Interviewer: The target is a DUF86 domain-containing protein from Bacteroidales, and its site features a methionine on a helix, with several of the starting binder's hydrophobic side chains gathered around it.

The target sequence is: MTEYTSSNRIVGTLIQIKEAIKQLQDWNRDVQVVDDYYSTPEGMKNLAASCMLIEAIGEGVKQIDRLTQSRLLIERPEIPWQDVIGIRNHIAHGYFNIDGDIVLDVIKNNLDDLLAAIEYFIAKF

The starting design, a 67-residue minibinder, is: GLSFYFSEFSEEFVDEVLELVLASPLVAEIFGEFAMLSPEKKEEFLEKFFENRNLDLEGMKEWLKSQ

Backbone model:
């Protein structure tokens, strides 16, 4: 067990991140191309909700890095953690300008590796 | 979410909203509905629920449903 004074908060936040990733995957299971987001009101609502959840995951990872004094995330260096933490600056520029191609790319190509890293961290506690 | 103008809200307040979303991902659906509002309705929503720090989730859902 690590000796972080905030171990319960760290584990709780990691579990929240894990469940958020799974929810994001579930919401987007049937999205195949970016036009699936734009062709219906339901798709557009899904895109906005998914973007908000991606930003929340980034904030959660930022909190983990802070609470672990930057010593935990480095154990999985294959994940570009600074990009994960800064994701809200990459997706949104000014007022409500969501890049659906970026959101879809994150969901299809990045969540599995991120989930595996989060599960590895949870197992350490 | 993304239509929050950072110049209107403190970094700490935005972080608090994101922590709430992380704790309950279904809260993100409120921001899906918000995103579909006209600019005037977005301003009205923010004035009603965020300028007074009123994170009344049920009130938000009911208001959005009526638009």

How should I read the comparisons?

Designer: Every structure is modelled, and every effect on binding is an estimate that no experiment has checked. Each mutant is made from the best design so far, the incumbent, and compared with it. Edits are always to the binder, and that methionine is the target's M52.

Interviewer: What does L22D do, in the loop after the first helix?

Designer: It comes out far behind in the prediction. L22 rests against the target's Q16, I17, A56 and I57, whereas the aspartate mutant cannot be placed reliably. Burying a charge in that largely nonpolar patch is probably too costly.

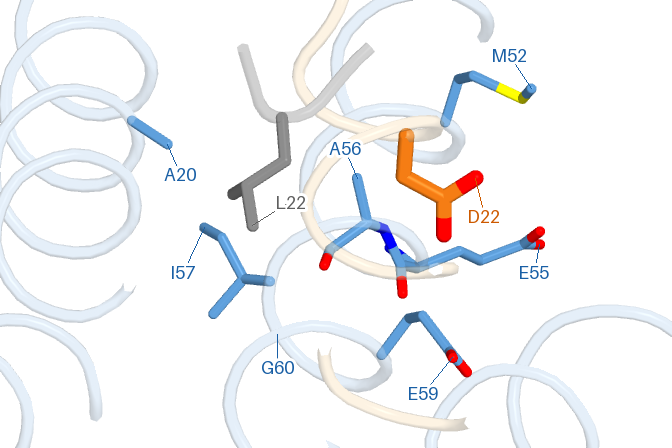
L22D overlaid on the earlier pose, with the old side chain gray, the new one orange and target residues, including A56 and I57, blue. Throughout, dashed lines are the polar contacts of just the one model drawn; the text follows the consensus of the predictions, so the two can differ.

Interviewer: How about F4R in the strand, with E11D and D15G in the first helix?

Designer: The prediction puts this mutant far behind, without a dependable pose. F4 has no consistent contact beforehand, but E11 and D15 form salt bridges with the target's R88. Shortening one acid and removing the other may disrupt that pairing, and glycine can weaken a helix, though no edit can be blamed individually.

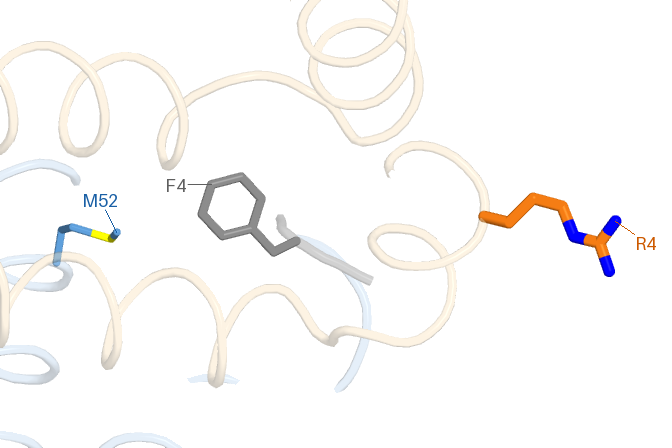
F4R overlaid on the earlier pose, near target M52.

Interviewer: And Y5I, in the strand?

Designer: It comes out about level, so the starting design stays. Y5 lies against the target's Y95, while isoleucine finds no lasting partner. The binder's F6 picks up target M52, which may compensate.

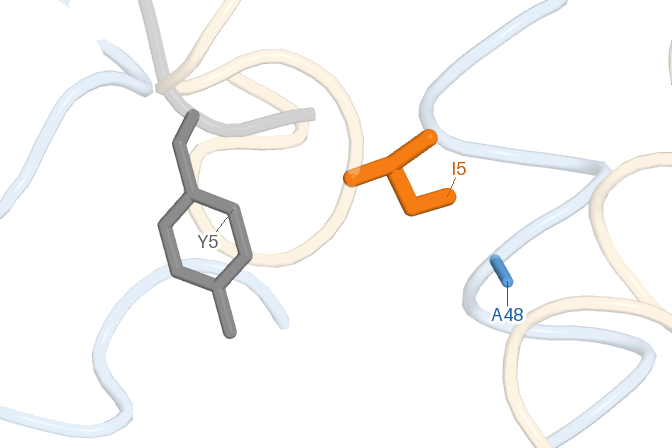
Y5I near target A48, with the old binder overlaid on the new pose.

Interviewer: What happens with A35Y, in the second helix?

Designer: This mutant comes out ahead in the prediction and becomes the incumbent. Alanine only grazes the target's A48, but tyrosine settles against M44, A48, F96 and I98. The ring seems to fill a hydrophobic space that a methyl group leaves open.

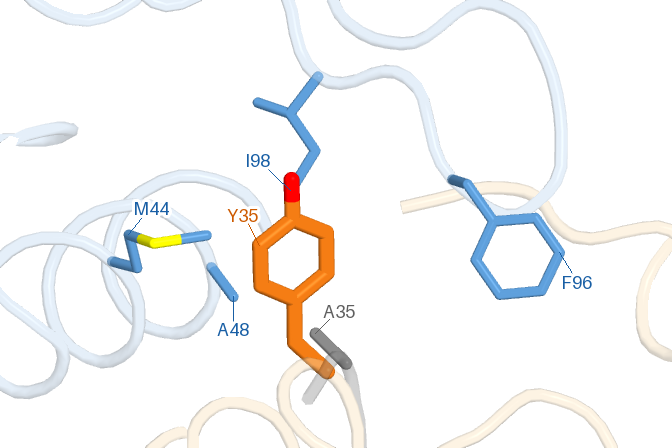
A35Y with target M44, A48, F96 and I98.

Interviewer: What about V14F, in the first helix?

Designer: The prediction is about even, and the edit is not kept. Phenylalanine leans on the target's R88, which valine hardly reaches, but the binder's E11 loses its salt bridge to that arginine. The gain and loss may cancel.

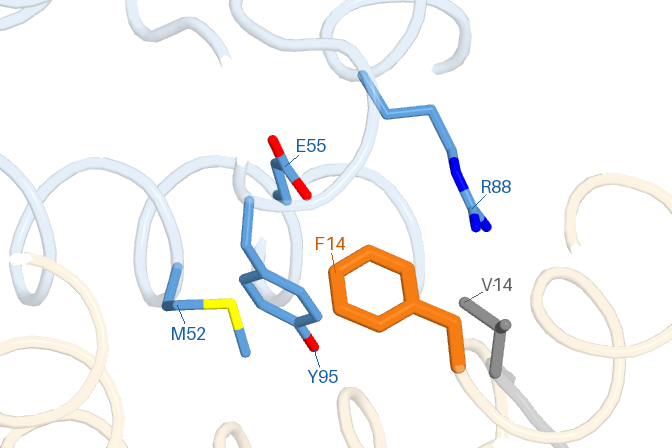
V14F with target M52, E55, R88 and Y95.

Interviewer: And A23P, in the loop before the second helix?

Designer: It comes out behind. Proline makes fuller contact with the target's Q16 than alanine does, and binder F6 gains target F96. However, the first helix loses the bridge from E11 to target R88 and the packing of D15 against target E59. Proline's rigid backbone may pull that helix out of place, at a cost not repaid by separating binder E19 from the like-charged E59.

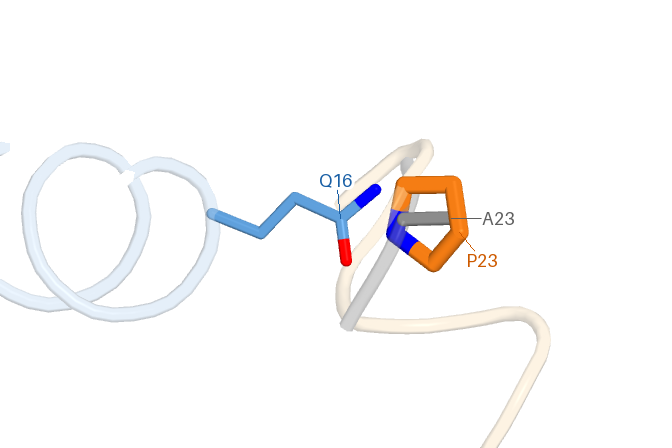
A23P beside target Q16.

Interviewer: How does E11K fare, reversing a charge in the first helix?

Designer: It falls far behind in the prediction. The salt bridge to the target's R88 disappears, lysine finds no stable partner, and the binder sits differently. V14F loses the same bridge without falling behind, so repulsion between lysine and arginine may be the added problem in this design.

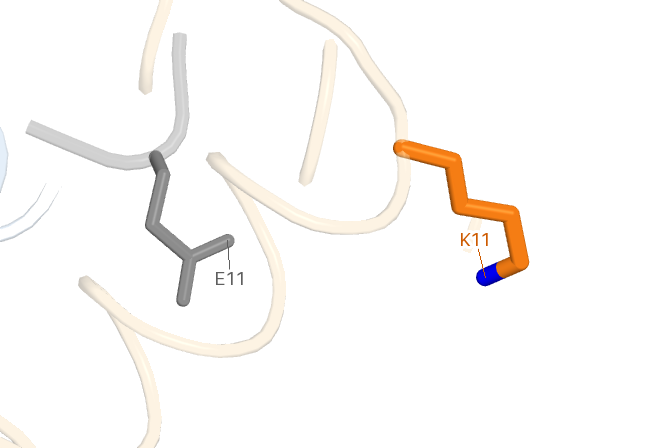
E11K, with the old binder overlaid on the new pose and no target residue near enough to draw.

Interviewer: Suppose V14W and L18H in the first helix come with P25W in the second?

Designer: Together they come out far behind, with no trustworthy pose. In the incumbent, V14 skims the target's R88, L18 covers E55, A56 and E59, and P25 fits against A20, Q23 and L53. The tryptophans may crowd the interface and histidine may be too polar, but their effects cannot be separated.

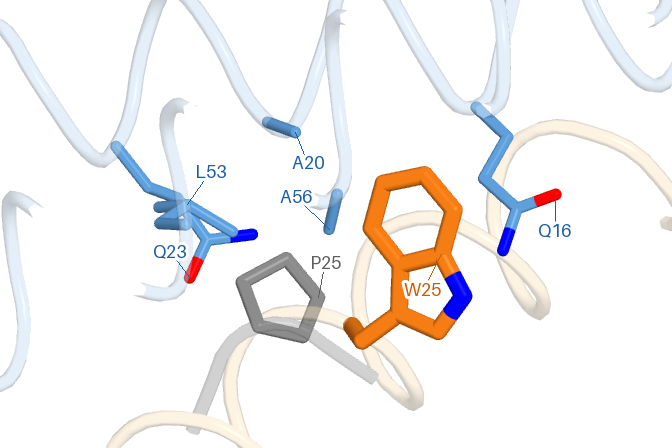
P25W with target Q16, A20, Q23, L53 and A56.

Interviewer: What does S7D do, in the loop after the strand?

Designer: It comes out level and is not carried forward. Neither serine nor aspartate holds a contact with the target, so the added charge apparently matters little there.

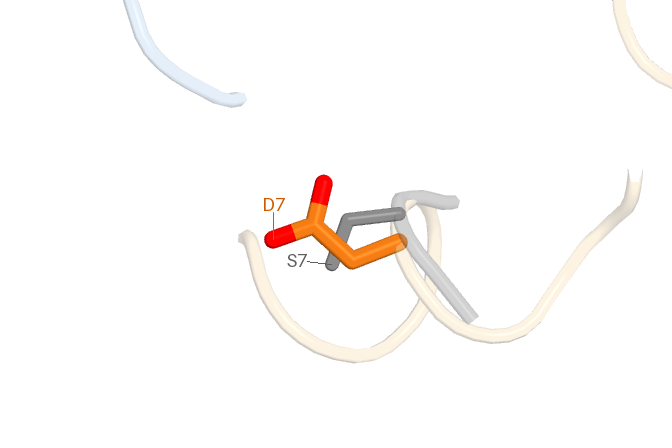
S7D, with no target residue near enough to draw.

Interviewer: And L2Y near the N terminus, plus S3R and Y5S in the strand?

Designer: That combination lands far behind in the prediction. Previously unengaged, position 2 now meets the target's Y38, and position 3 brushes Y38, H93, N97 and I98. Position 5 trades target Y95 for packing against F96 and a hydrogen bond to its backbone. The pose also changes, and these plausible contacts do not explain the setback.

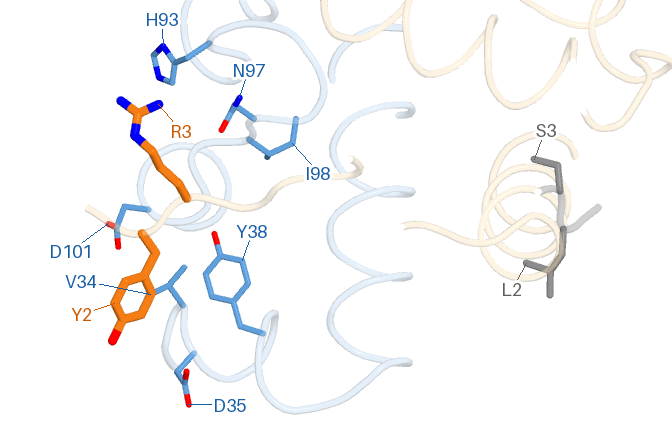
L2Y and S3R near target Y38, H93, N97 and I98, with the old binder overlaid on the new pose.

Interviewer: What about F31Q in the second helix with K42I in the third?

Designer: The pair comes out far behind, and its placement is uncertain. Beforehand, F31 sits on the target's M52 and K42 lies along its F96. Polar glutamine may be a poor partner for methionine, and branched isoleucine may not reproduce lysine's flexible reach. Either could be responsible.

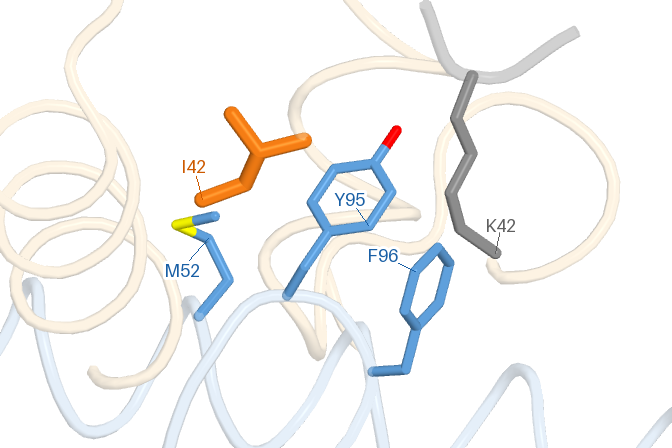
K42I overlaid on the earlier pose, with target M52, Y95 and F96.

Interviewer: How do S10D and L18F in the first helix do, with W63F in the fourth?

Designer: They come out ahead in the prediction, and all join A35Y in the incumbent. F18 keeps leucine's contacts with the target's E55, A56 and E59 and adds M52, while positions 10 and 63 stay disengaged. Aromatic rings pack well against methionine, so L18F is a plausible contributor, though it is not isolated. The gain comes even though binder E11 and D15 lose their bridges to target R88, and D15 its packing against E59.

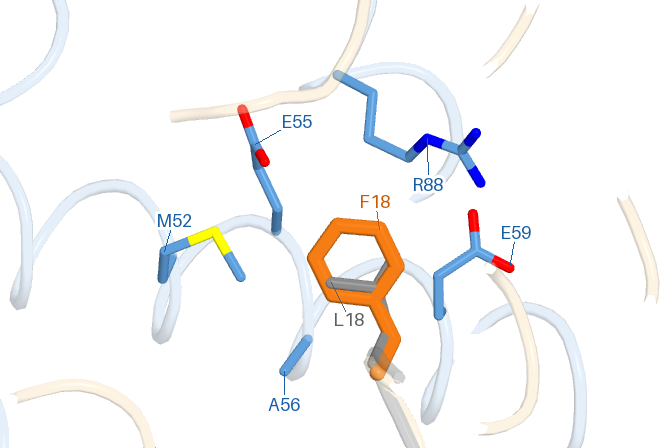
L18F with target M52, E55, A56, E59 and R88.

Interviewer: And A23L in the loop, with G32A in the second helix?

Designer: The prediction leaves them far behind. Leucine, like alanine, only grazes the target's Q16. G32 lightly touches target K45, A48 and A49, whereas A32 presses on K45 and A49. Binder Y35 loses target M44, and binder P25 trades A20 for W27. The added methyl may wedge the helices apart, although A23L could contribute.

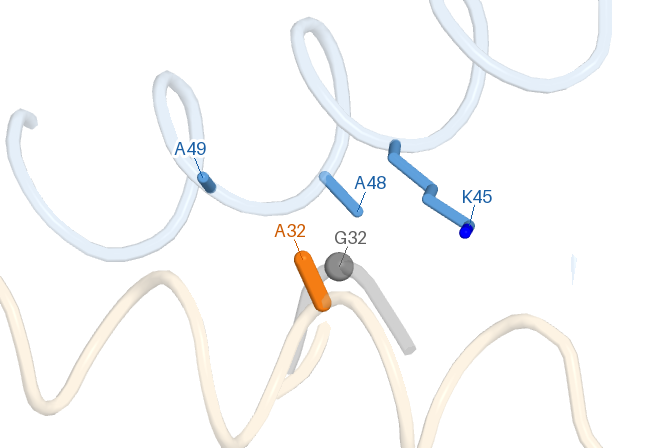
G32A with target K45, A48 and A49.

Interviewer: What happens with L2S, plus K42Y and E43N in the third helix?

Designer: This mutant comes out far behind, with no reliable docking arrangement. In the current incumbent, L2 touches the target's M52, K42 its F96 and E43 its Y95. Shorter polar residues and a bulky ring may disturb that packing, in unknown proportions.

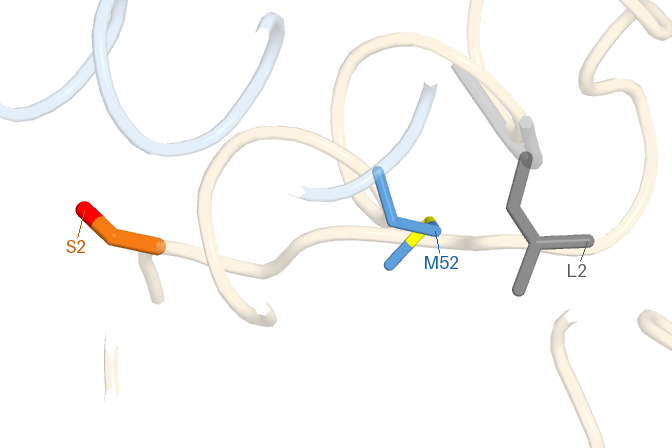
L2S overlaid on the earlier pose, beside target M52.

Interviewer: And F4Y in the strand, with K42V in the third helix?

Designer: They trail far behind in the prediction, and no convincing pose emerges. F4 by now rests on the target's A92, where a hydroxyl may be awkward, and valine may not reach target F96 as K42 does. Every mutant replacing K42 so far fares badly, but each carries other edits, so the evidence is only suggestive.

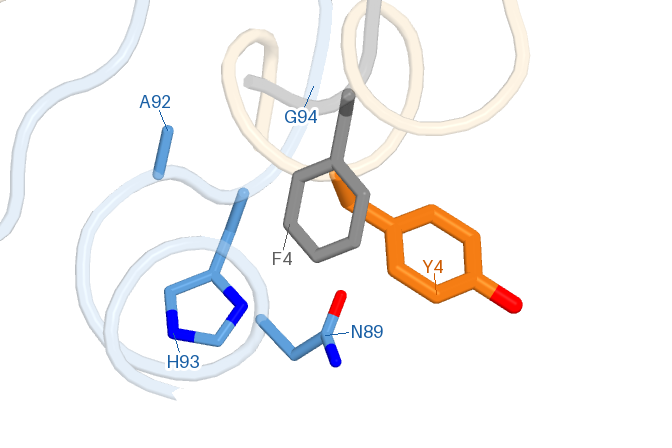
F4Y overlaid on the earlier pose, with target N89, A92, H93 and G94.

Interviewer: What about F18M in the first helix and M36L in the second?

Designer: They come out about even, so the incumbent stands. M18 retains the target's M52, E55, A56 and E59, and L36 retains P41, M44 and K45. Both positions appear to accept another sizeable hydrophobic side chain, so a ring at 18 seems unnecessary.

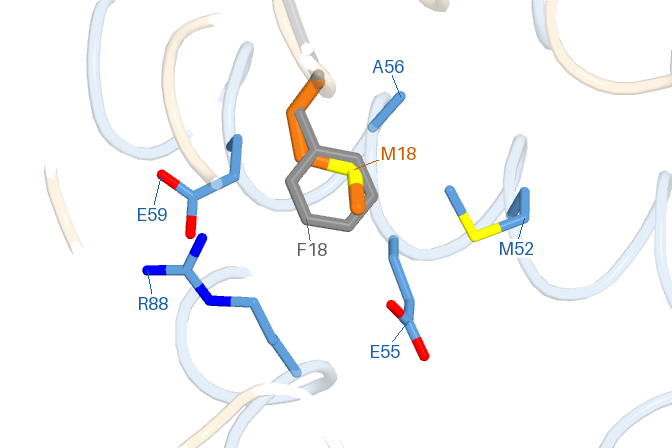
F18M with target M52, E55, A56, E59 and R88.

Interviewer: What if E11K in the first helix and A23P in the loop are combined on this incumbent?

Designer: The pair comes out ahead in the prediction and is kept. The pose shifts: K11 lies against the target's Y95 and F96, where E11 had no stable partner, and position 23 moves from grazing Q16 to packing against M52 and A56. Binder F4 gains target Y38, M44 and L47, binder D15 leaves the like-charged E59, and binder V21 gives up M52 and L53.

Each edit alone falls behind on an earlier incumbent, where E11 still pairs with target R88. Here that bridge is already gone, which may make the shift easier. Whether the changed background or the pairing matters more is unresolved.

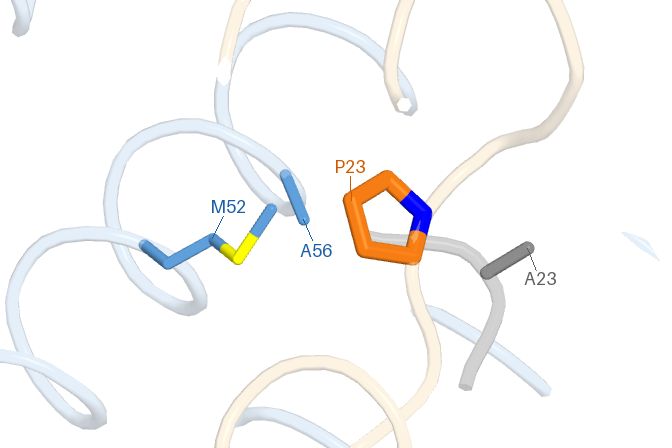
A23P with target M52 and A56, with the old binder overlaid on the new pose.

Interviewer: Which design is best overall?

Designer: That one, carrying S10D, E11K, L18F, A23P, A35Y and W63F. It comes out far ahead of the start in the prediction, with a confidently modelled interface.

Its sequence is: GLSFYFSEFDKEFVDEVFELVLPSPLVAEIFGEFYMLSPEKKEEFLEKFFENRNLDLEGMKEFLKSQ

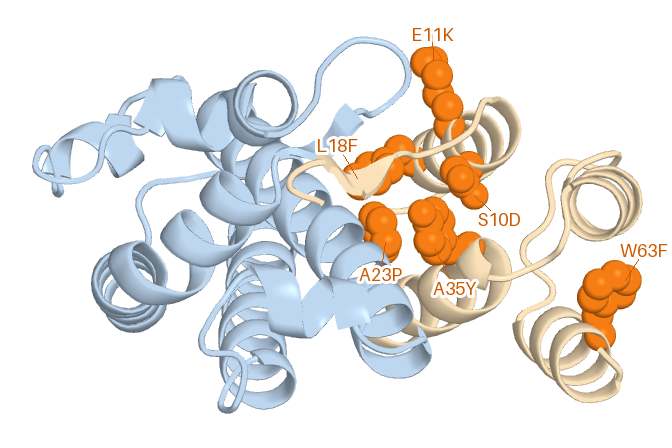
The whole final complex, with the target pale blue, the binder pale orange and side chains that differ from the start as orange spheres.

Interviewer: So what does this target want from a binder?

Designer: The predictions favor a broad hydrophobic cover over the target's M52, supplied by binder F13, V17, F18, P23, V27, A28 and F31. Phenylalanine or methionine suits position 18, and leucine at 22 lies over target A56 and G60.

Beside that, the binder's aromatic F4 and F6 pack around target A48 and I98, and make backbone hydrogen bonds to I98 and F96 respectively. The long side chain of K11 rests on target Y95 and F96. In the second helix, P25 meets target W27 and L53, E33 forms a salt bridge with K45, and a hydrophobic residue at 36 covers P41 and M44. Tyrosine at 35, against target A48, is the only gain traced to a single edit.

The predictions disfavor aspartate at 22. Less certainly, because the edits come in groups, they discourage polar residues at 18 and 31, added bulk at 25 and 32, and replacing K42. Salt bridges to target R88 appear dispensable, while lysine at 11 and proline at 23 are favored only as a pair in the later design, with its shifted pose.